Engineer: What is the target?

Analyst: It is TusB, a sulfurtransferase complex subunit from Gammaproteobacteria. The site combines a helical face, a neighbouring patch of strands and a few loop residues.

Engineer: The target sequence is MDNATLHLVQQSASASSALRDCLASCQPADPIVLMHDAVYAALYKPADNEFYALRPDLEERGLLDRIDKAIHVIDYPDLVALSDRYRHNLSWF

The starting binder is a nanobody, numbered sequentially along its chain: QVQLQESGGGLVQAGGSLRLSCAASGSTSSILIMGWYRQAPGKEREFVAGIDSEGSTSYADSVKGRFTISRDNDTVYLQMNSLKPEDTAVYYCAALGTVSGSSGYTKTYWGQGTQVTVSS

Predicted complex (target, then binder):
Amino acid sequence: MDNATLHLVQQSASASSALRDCLASCQPADPIVLMHDAVYAALYKPADNEFYALRPDLEERGLLDRIDKAIHVIDYPDLVALSDRYRHNLSWF
Amino acid sequence: QVQLQESGGGLVQAGGSLRLSCAASGSTSSILIMGWYRQAPGKEREFVAGIDSEGSTSYADSVKGRFTISRDNDTVYLQMNSLKPEDTAVYYCAALGTVSGSSGYTKTYWGQGTQVTVSS
């Protein structure tokens, strides 16, 4: 069980302050998962944290071939595994 | 708390079709993804298909083109076509839900499983 916090961001920066608030609150060791419209942030790497983006959301938006190389593409079972690995999870929406 | 109830399993001949259903109840507004996993005797449980709250889907390579996941409110369906004996397994519904709060966490919920047997 990892003591860092897993952050799940579900909205784009244009729809809410979710990503901004997440980045202001997170620690350097905290992983960040981009979901739904938040995957648009995967076009660039907004911070030094480990970033994950869901493949189904990327494919639906035509982004899979355009994301930053440093961002890990994951699928639903990988998200389940990540949520189990970290003791603390926060959702931003 | 989320409870999952599966139905629709059974015995079918190779090439046939089955439709599995999973009804979610309880705190269902917190569900991020729902999906199906399967476990054949002597094997590890494996992902089959998933769907999120916005309708985006994902499939294991072994079922693409044959299985379709869909959603109607809090019920998720798996349409299984062109079934093969290799699809024989117990199929489990799963849901990943968030628990909001100052120290919230996520939790995976599992159904009891429904047997699918494909005879040659």
């Amino acid at each position: 069980m990892d003591n860092a916090t897993l952050h799940l961001v579900q909205q784009s920066a244009s729809a809410s302050s979710a990503l901004r608030d997440c980045l202001a609150s997170c620690q350097p060791a905290d992983p960040i998962v981009l979901m739904h419209d938040a995957v648009y942030a995967a076009l660039y790497k907004p911070a030094d944290n480990e970033f994950y983006a869901l493949r189904p959301d990327l494919e639906e938006r035509g982004l899979l071939d355009r994301i930053d190389k440093a961002i890990h593409v994951i699928d639903y079972p990988d998200l389940v595994a990540l949520s189990d690995r970290y003791r603390h999870n926060l959702s931003w929406f | 708390q989320v409870q999952l109830q599966e139905s629709g399993g059974g015995l079918v001949q190779a090439g046939g079709s089955l439709r599995l259903s999973c009804a979610a109840s309880g705190s269902t507004s917190s569900i991020l993804i729902m999906g199906w996993y399967r476990q054949a005797p002597g094997k590890e449980r494996e992902f089959v298909a998933g769907i999120d709250s916005e309708g985006s889907t994902s499939y294991a390579d072994s079922v693409k083109g044959r299985f379709t996941i869909s959603r109607d409110n809090d019920t998720v369906y798996l349409q299984m076509n062109s079934l093969k004996p290799e699809d024989t397994a117990v199929y489990y519904c799963a849901a990943l839900g968030t628990v909001s709060g100052s120290s919230g966490y996520t939790k995976t919920y599992w159904g009891q499983g429904t047997q699918v047997t494909v005879s040659s």

Analyst: All the structures and binding effects here are computed, and none is measured. At the start, the binder's CDR1, CDR2 and framework gather around target Tyr76, while CDR3 reaches target Leu79, Val80, Ser83 and Asn89. Each step is compared with the working design, the best so far.

Engineer: Weaker or stronger: the binder with G50W?

Analyst: Much weaker, by prediction. Gly50 in CDR2 only grazes target Tyr76, and with tryptophan there the binder has no reliable placement. The large ring system probably crowds that tyrosine. The starting design stays.

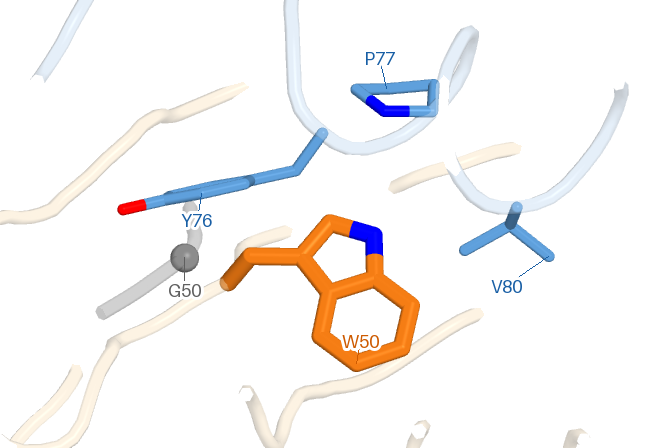
G50W near target Tyr76, Pro77 and Val80, with the old residue gray, the new one orange and target residues blue. Dashes in these pictures mark polar contacts in a single prediction; the discussion ignores those that don't recur across predictions.

Engineer: Does the L32S/T98S variant weaken or strengthen association with the target?

Analyst: It is predicted to strengthen it, and becomes the working design. In CDR1, Leu32 only brushes target Leu8, Gln10 and Met35, whereas Ser32 hydrogen-bonds to Gln10. In CDR3, position 98 goes from skimming target Ser91 to no lasting contact. Binder Ile33 and Leu96 gain contact with target Met35 and Leu8 respectively, though binder Ser58 loses its bond to target Arg55. A hydroxyl plausibly suits the glutamine, but neither mutation is tested alone.

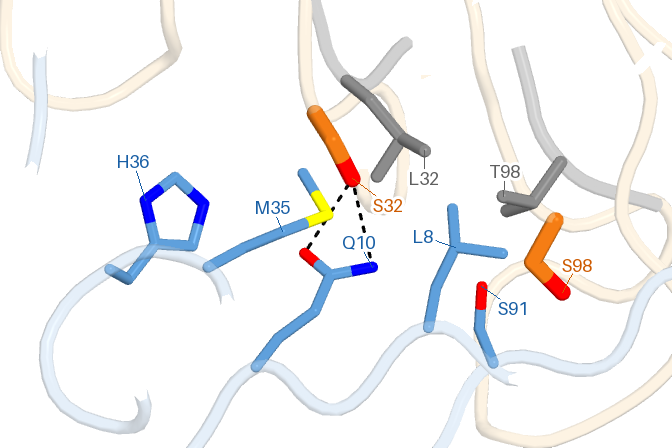
L32S/T98S with target Leu8, Gln10, Met35, His36 and Ser91.

Engineer: I'm planning to introduce I33W. What happens to binding?

Analyst: Predicted binding drops sharply. Ile33 in CDR1 nestles against target Met35 and Tyr76, and the tryptophan variant finds no convincing fit. This hydrophobic spot seems too tight for it, so Ile33 stays.

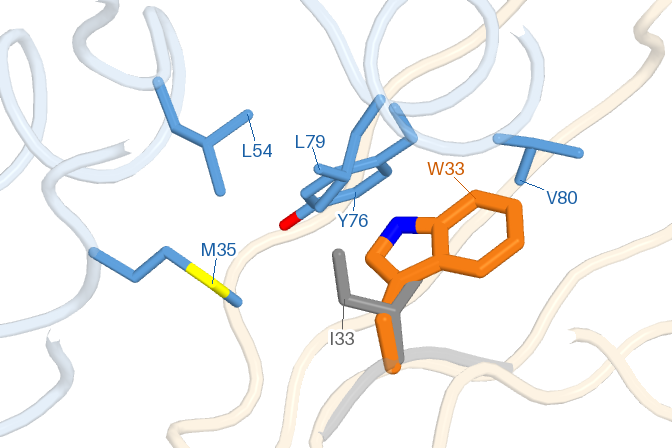
I33W laid onto the earlier design's pose, near target Met35, Tyr76 and Leu79.

Engineer: Is the binder weaker or stronger with S103L/T106L in CDR3?

Analyst: Far weaker in the model. Ser103 hydrogen-bonds to the backbone of target Phe93, while Thr106 pairs backbone to backbone with target Asn89 and bonds to Ser91. The leucines lose those bonds, with Leu103 resting on target Trp92 and Leu106 on Leu8, Ser83 and Asn89. Binder Ser32 also lets go of target Gln10. Nonpolar contact apparently cannot replace the polar network, and both mutations are dropped.

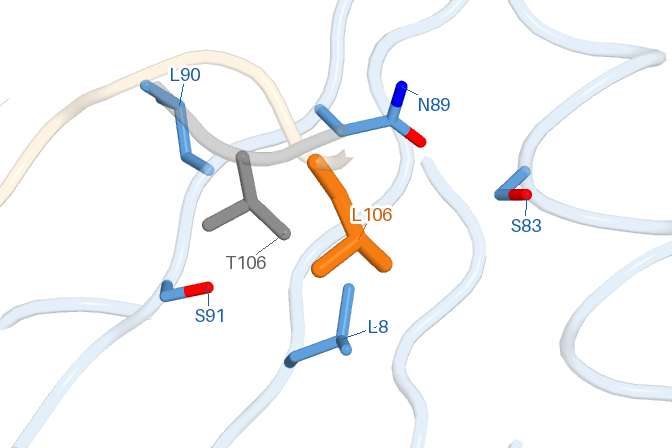
T106L among target Leu8, Ser83, Asn89 and Ser91.

Engineer: Does G104E weaken or strengthen the association?

Analyst: It is expected to weaken it greatly. Gly104 in CDR3 makes a backbone-to-backbone hydrogen bond with target Ser91, and the glutamate variant cannot be placed with confidence. The loop may need glycine's small size or backbone freedom, so Gly104 remains.

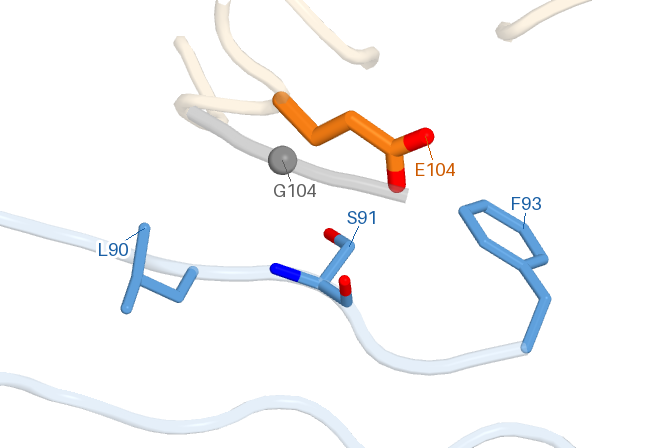
G104E beside target Leu90, Ser91 and Phe93.

Engineer: What happens to binding if I introduce T106R?

Analyst: Computed binding falls steeply. Thr106 holds target Asn89 and Ser91, and with arginine no dependable complex emerges. A long, charged side chain probably fits poorly where a short hydroxyl-bearing one lies against the strand. Threonine stays.

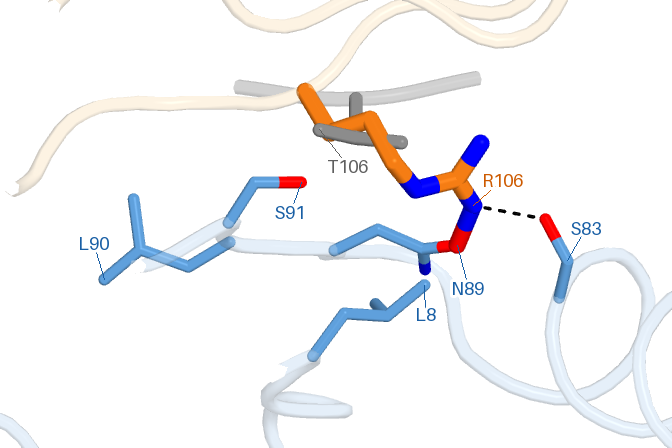
T106R near target Leu8, Asn89 and Ser91.

Engineer: Weaker or stronger with G50P?

Analyst: Much weaker, the model says. Glycine's light touch on target Tyr76 gives way to an uncertain binding position. Proline restricts the backbone and lacks an amide hydrogen, which could distort the binder's strand here. It is not kept.

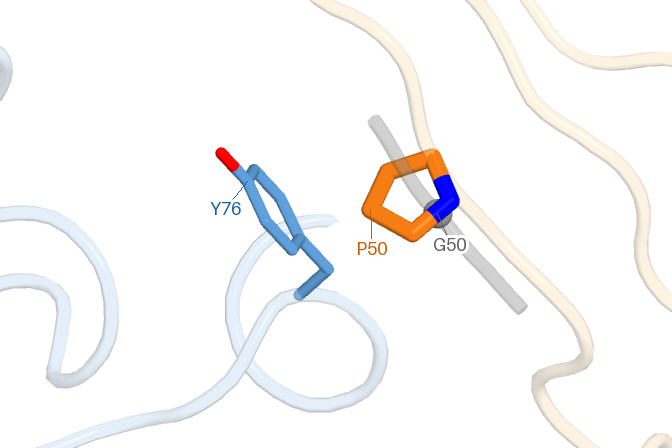
G50P next to target Tyr76.

Engineer: Does Y105V weaken or strengthen the association?

Analyst: It weakens it severely in the prediction. Tyr105 in CDR3 only skims target Asn89 and Leu90, yet the valine variant has no settled position. Such faint contacts don't explain the loss. The working design is unchanged.

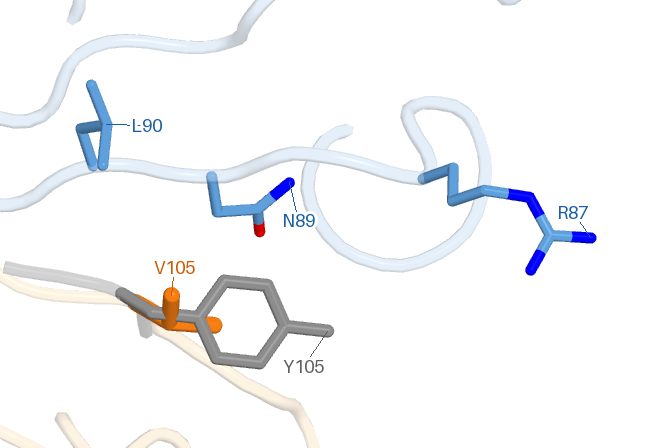
Y105V near target Arg87, Asn89 and Leu90.

Engineer: Suppose I introduce S58T/L96H. What happens to binding?

Analyst: A large decrease is predicted. Ser58 in CDR2 bonds to target Asp75 and leans on Tyr76, while Leu96 in CDR3 meets target Leu8 and Leu79. The double variant yields no trustworthy arrangement and is discarded. Histidine may be too polar for those leucines, or threonine's extra methyl may intrude, and this step cannot tell which.

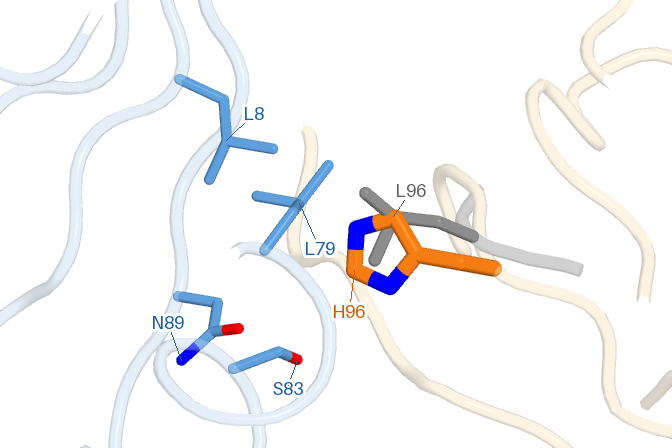
L96H with target Leu8, Leu79, Ser83 and Asn89.

Engineer: Is the binder with Y105M weaker or stronger?

Analyst: Far weaker, as modelled. Methionine is longer and more flexible than valine, but again the loose contact with target Asn89 and Leu90 gives way to an unresolved complex. The tyrosine, which stays, may support the shape of CDR3.

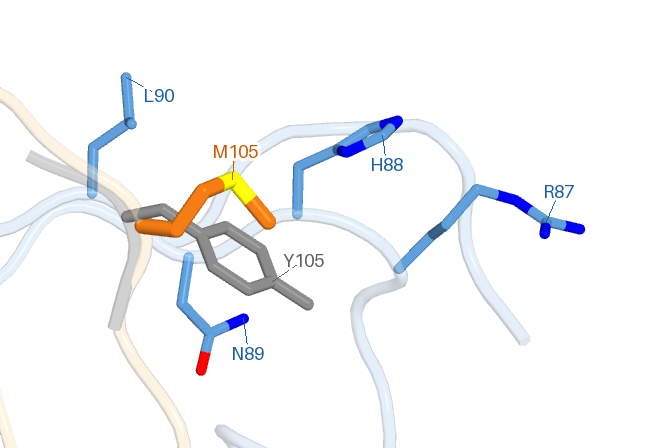
Y105M near target Arg87, His88, Asn89 and Leu90.

Engineer: Does the Y105R/T106G variant weaken or strengthen the association?

Analyst: It is predicted to weaken it drastically, with no credible docking. The pair removes the ring beside target Leu90 and the threonine hydroxyl near target Ser91, and glycine may loosen the backbone that pairs with target Asn89. Either change could be responsible, and neither is kept.

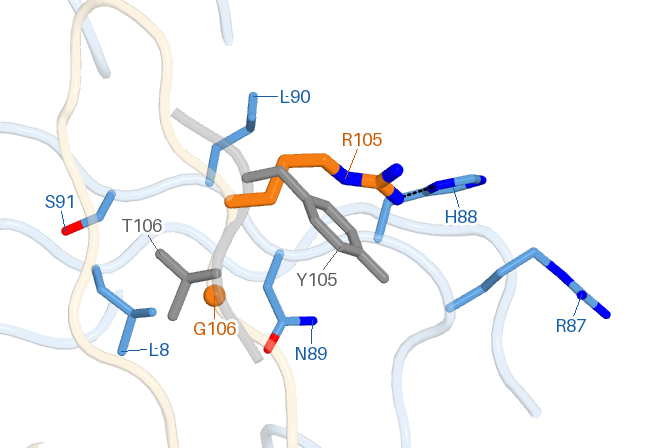
Y105R/T106G beside target Leu8, Asn89, Leu90 and Ser91.

Engineer: What does introducing S56G/Y105L do to binding?

Analyst: Expected binding decreases greatly. Ser56 in CDR2 has a backbone hydrogen bond to target Tyr76, and Tyr105 lies lightly on the target strand, but the variant has no clear placement. Losing Tyr105 is costly in the other steps, so this says little about Gly56 itself. Both original residues remain.

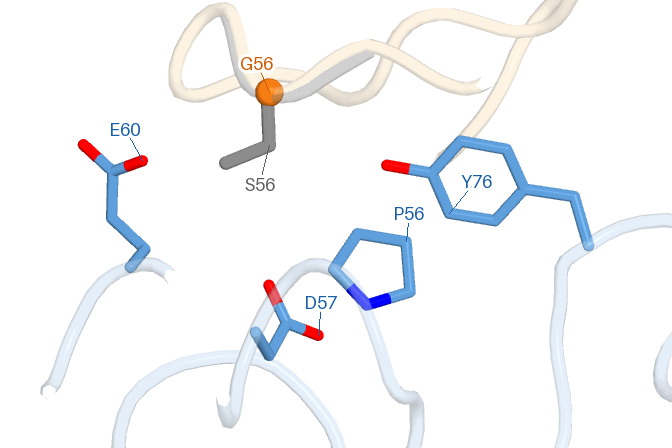
S56G laid onto the earlier design's pose, near target Pro56, Asp57, Glu60 and Tyr76.

Engineer: Weaker or stronger: the binder with D52S?

Analyst: Stronger, by prediction. Asp52 in CDR2 rests against target His36 but sits close to the negative charge of target Asp57. Ser52 makes only glancing contact with target His36 and Tyr76, and binder Ser32 loses its bond to target Gln10. Since contact is lost, relief of charge repulsion is the likely benefit. D52S joins the working design.

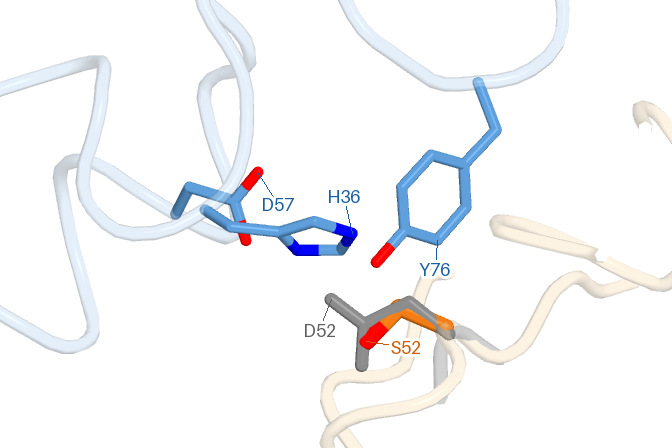
D52S with target His36, Asp57 and Tyr76.

Engineer: Does G104V weaken or strengthen the association?

Analyst: It weakens it heavily in the model. Where glycine pairs with the backbone of target Ser91, valine leaves the complex ill-defined. Valine is neutral, so charge alone seems an unlikely explanation for the trouble at this position. Glycine stays.

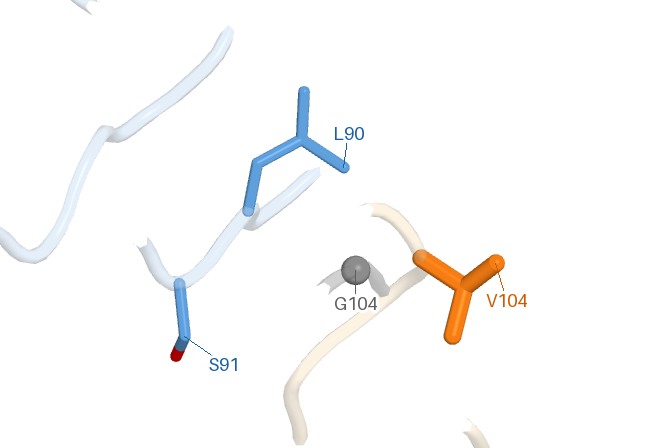
G104V beside target Leu90 and Ser91.

Engineer: I'm planning to introduce S53D. What happens to binding?

Analyst: Predicted binding stays about the same. Ser53 in CDR2 hardly reaches target His36, whereas Asp53 hydrogen-bonds to it. Binder Ser32 regains target Gln10, but binder Ser30 loses contact with target Phe93. The new bond may do little more than repay the cost of taking a carboxylate out of water. It is not carried forward.

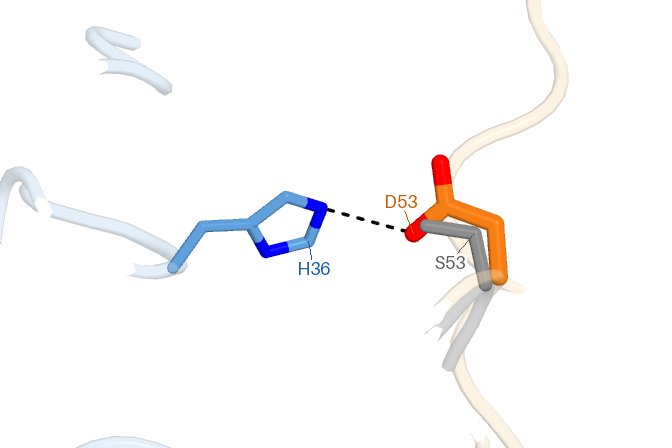
S53D next to target His36.

Engineer: Weaker or stronger with G50L/T106I?

Analyst: Weaker in the prediction, though the drop is less severe than the earlier ones. Leu50 settles against target Tyr76 and Pro77, which glycine scarcely engages, but binder Phe47 loses Tyr76 and binder Ile33 loses target Met35. Ile106 keeps the backbone bond to target Asn89, yet gives up threonine's bond to Ser91 and its contact with Leu8. Displaced neighbours and the missing hydroxyl could both contribute. The pair is set aside.

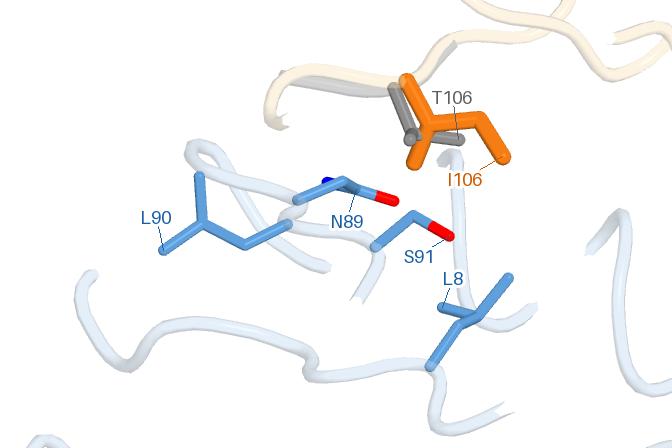
T106I among target Leu8, Asn89, Leu90 and Ser91.

Engineer: Does G104Y weaken or strengthen the association?

Analyst: It is computed to weaken it greatly. Tyr104 keeps glycine's backbone bond to target Ser91, but binder Leu96 loses target Leu8 and binder Ser30 loses target Phe93. Keeping that bond is evidently not enough, and a side chain here may disturb how the loop sits. Gly104 stays.

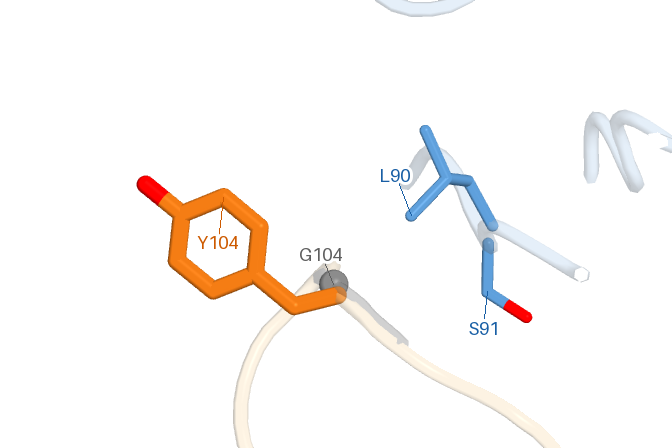
G104Y beside target Leu90 and Ser91.

Engineer: What happens to binding if I introduce T108Y?

Analyst: Predicted binding increases. Thr108 in CDR3 only grazes target Val80 and Ser83, while Tyr108 lies against both and Leu79. Binder framework residues Tyr37 and Trp110 gain contact with target Pro77 and Val80 respectively, though binder Leu96 gives up target Leu79. The broad ring probably covers helix surface that threonine cannot span. T108Y enters the working design.

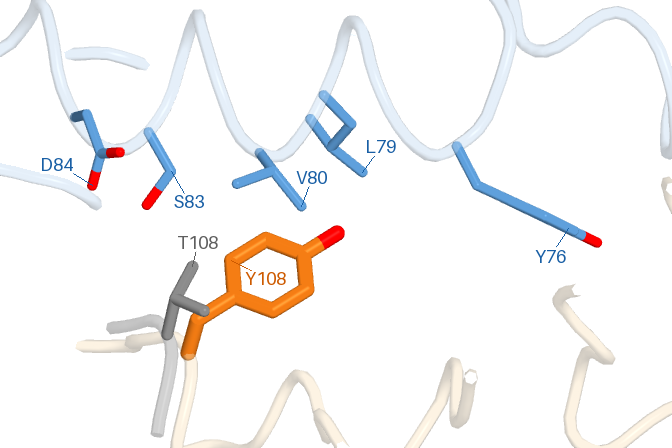
T108Y against target Leu79, Val80 and Ser83.

Engineer: Which design is best overall?

Analyst: The one with L32S/D52S/T98S/T108Y. It has a confidently modelled interface and is predicted to bind far better than the start. Its sequence is QVQLQESGGGLVQAGGSLRLSCAASGSTSSISIMGWYRQAPGKEREFVAGISSEGSTSYADSVKGRFTISRDNDTVYLQMNSLKPEDTAVYYCAALGSVSGSSGYTKYYWGQGTQVTVSS

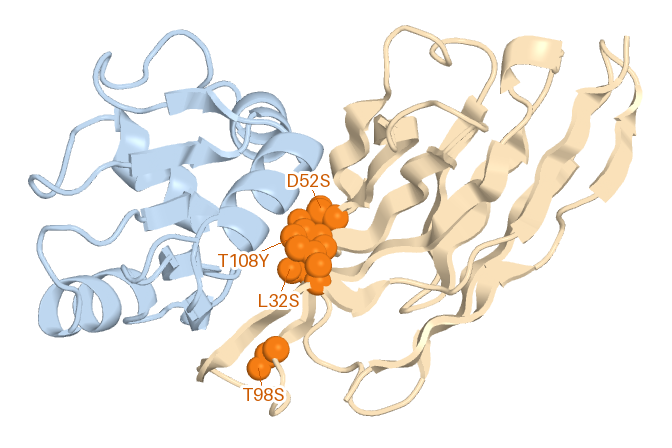
The whole final complex, with the target pale blue, the binder pale orange and the side chains of L32S/D52S/T98S/T108Y as orange spheres.

Engineer: So what does this target want from a binder?

Analyst: The predictions favor hydrophobic and aromatic cover for the target helix from Tyr76 to Ser83, supplied by binder Ile33, Tyr37, Phe47, Tyr108 and Trp110, with Leu96 on nearby target Leu8. Along the target stretch from Asn89 to Phe93, they favor hydrogen bonding by binder Ser103, Gly104 and Thr106. Binder Tyr105, which rests on target Leu90 in the final model, is worth keeping too.

On the polar side, they favor small, neutral residues. Binder Ser32 bonds to target Gln10 in the final model, Ser58 bonds to target Arg55 and Asp75, and Ser52 avoids a like charge near target Asp57. Binder Glu54 is also near that aspartate, but has a salt bridge to target Arg61 that may compensate.

They argue against tryptophan at binder position 33, bulk or proline at 50, an acid at 52, and replacing Gly104, Tyr105 or Thr106. Extra bulk is favored at 108, where a ring reaches the helix and leaves the hydrogen bonds along the strand intact.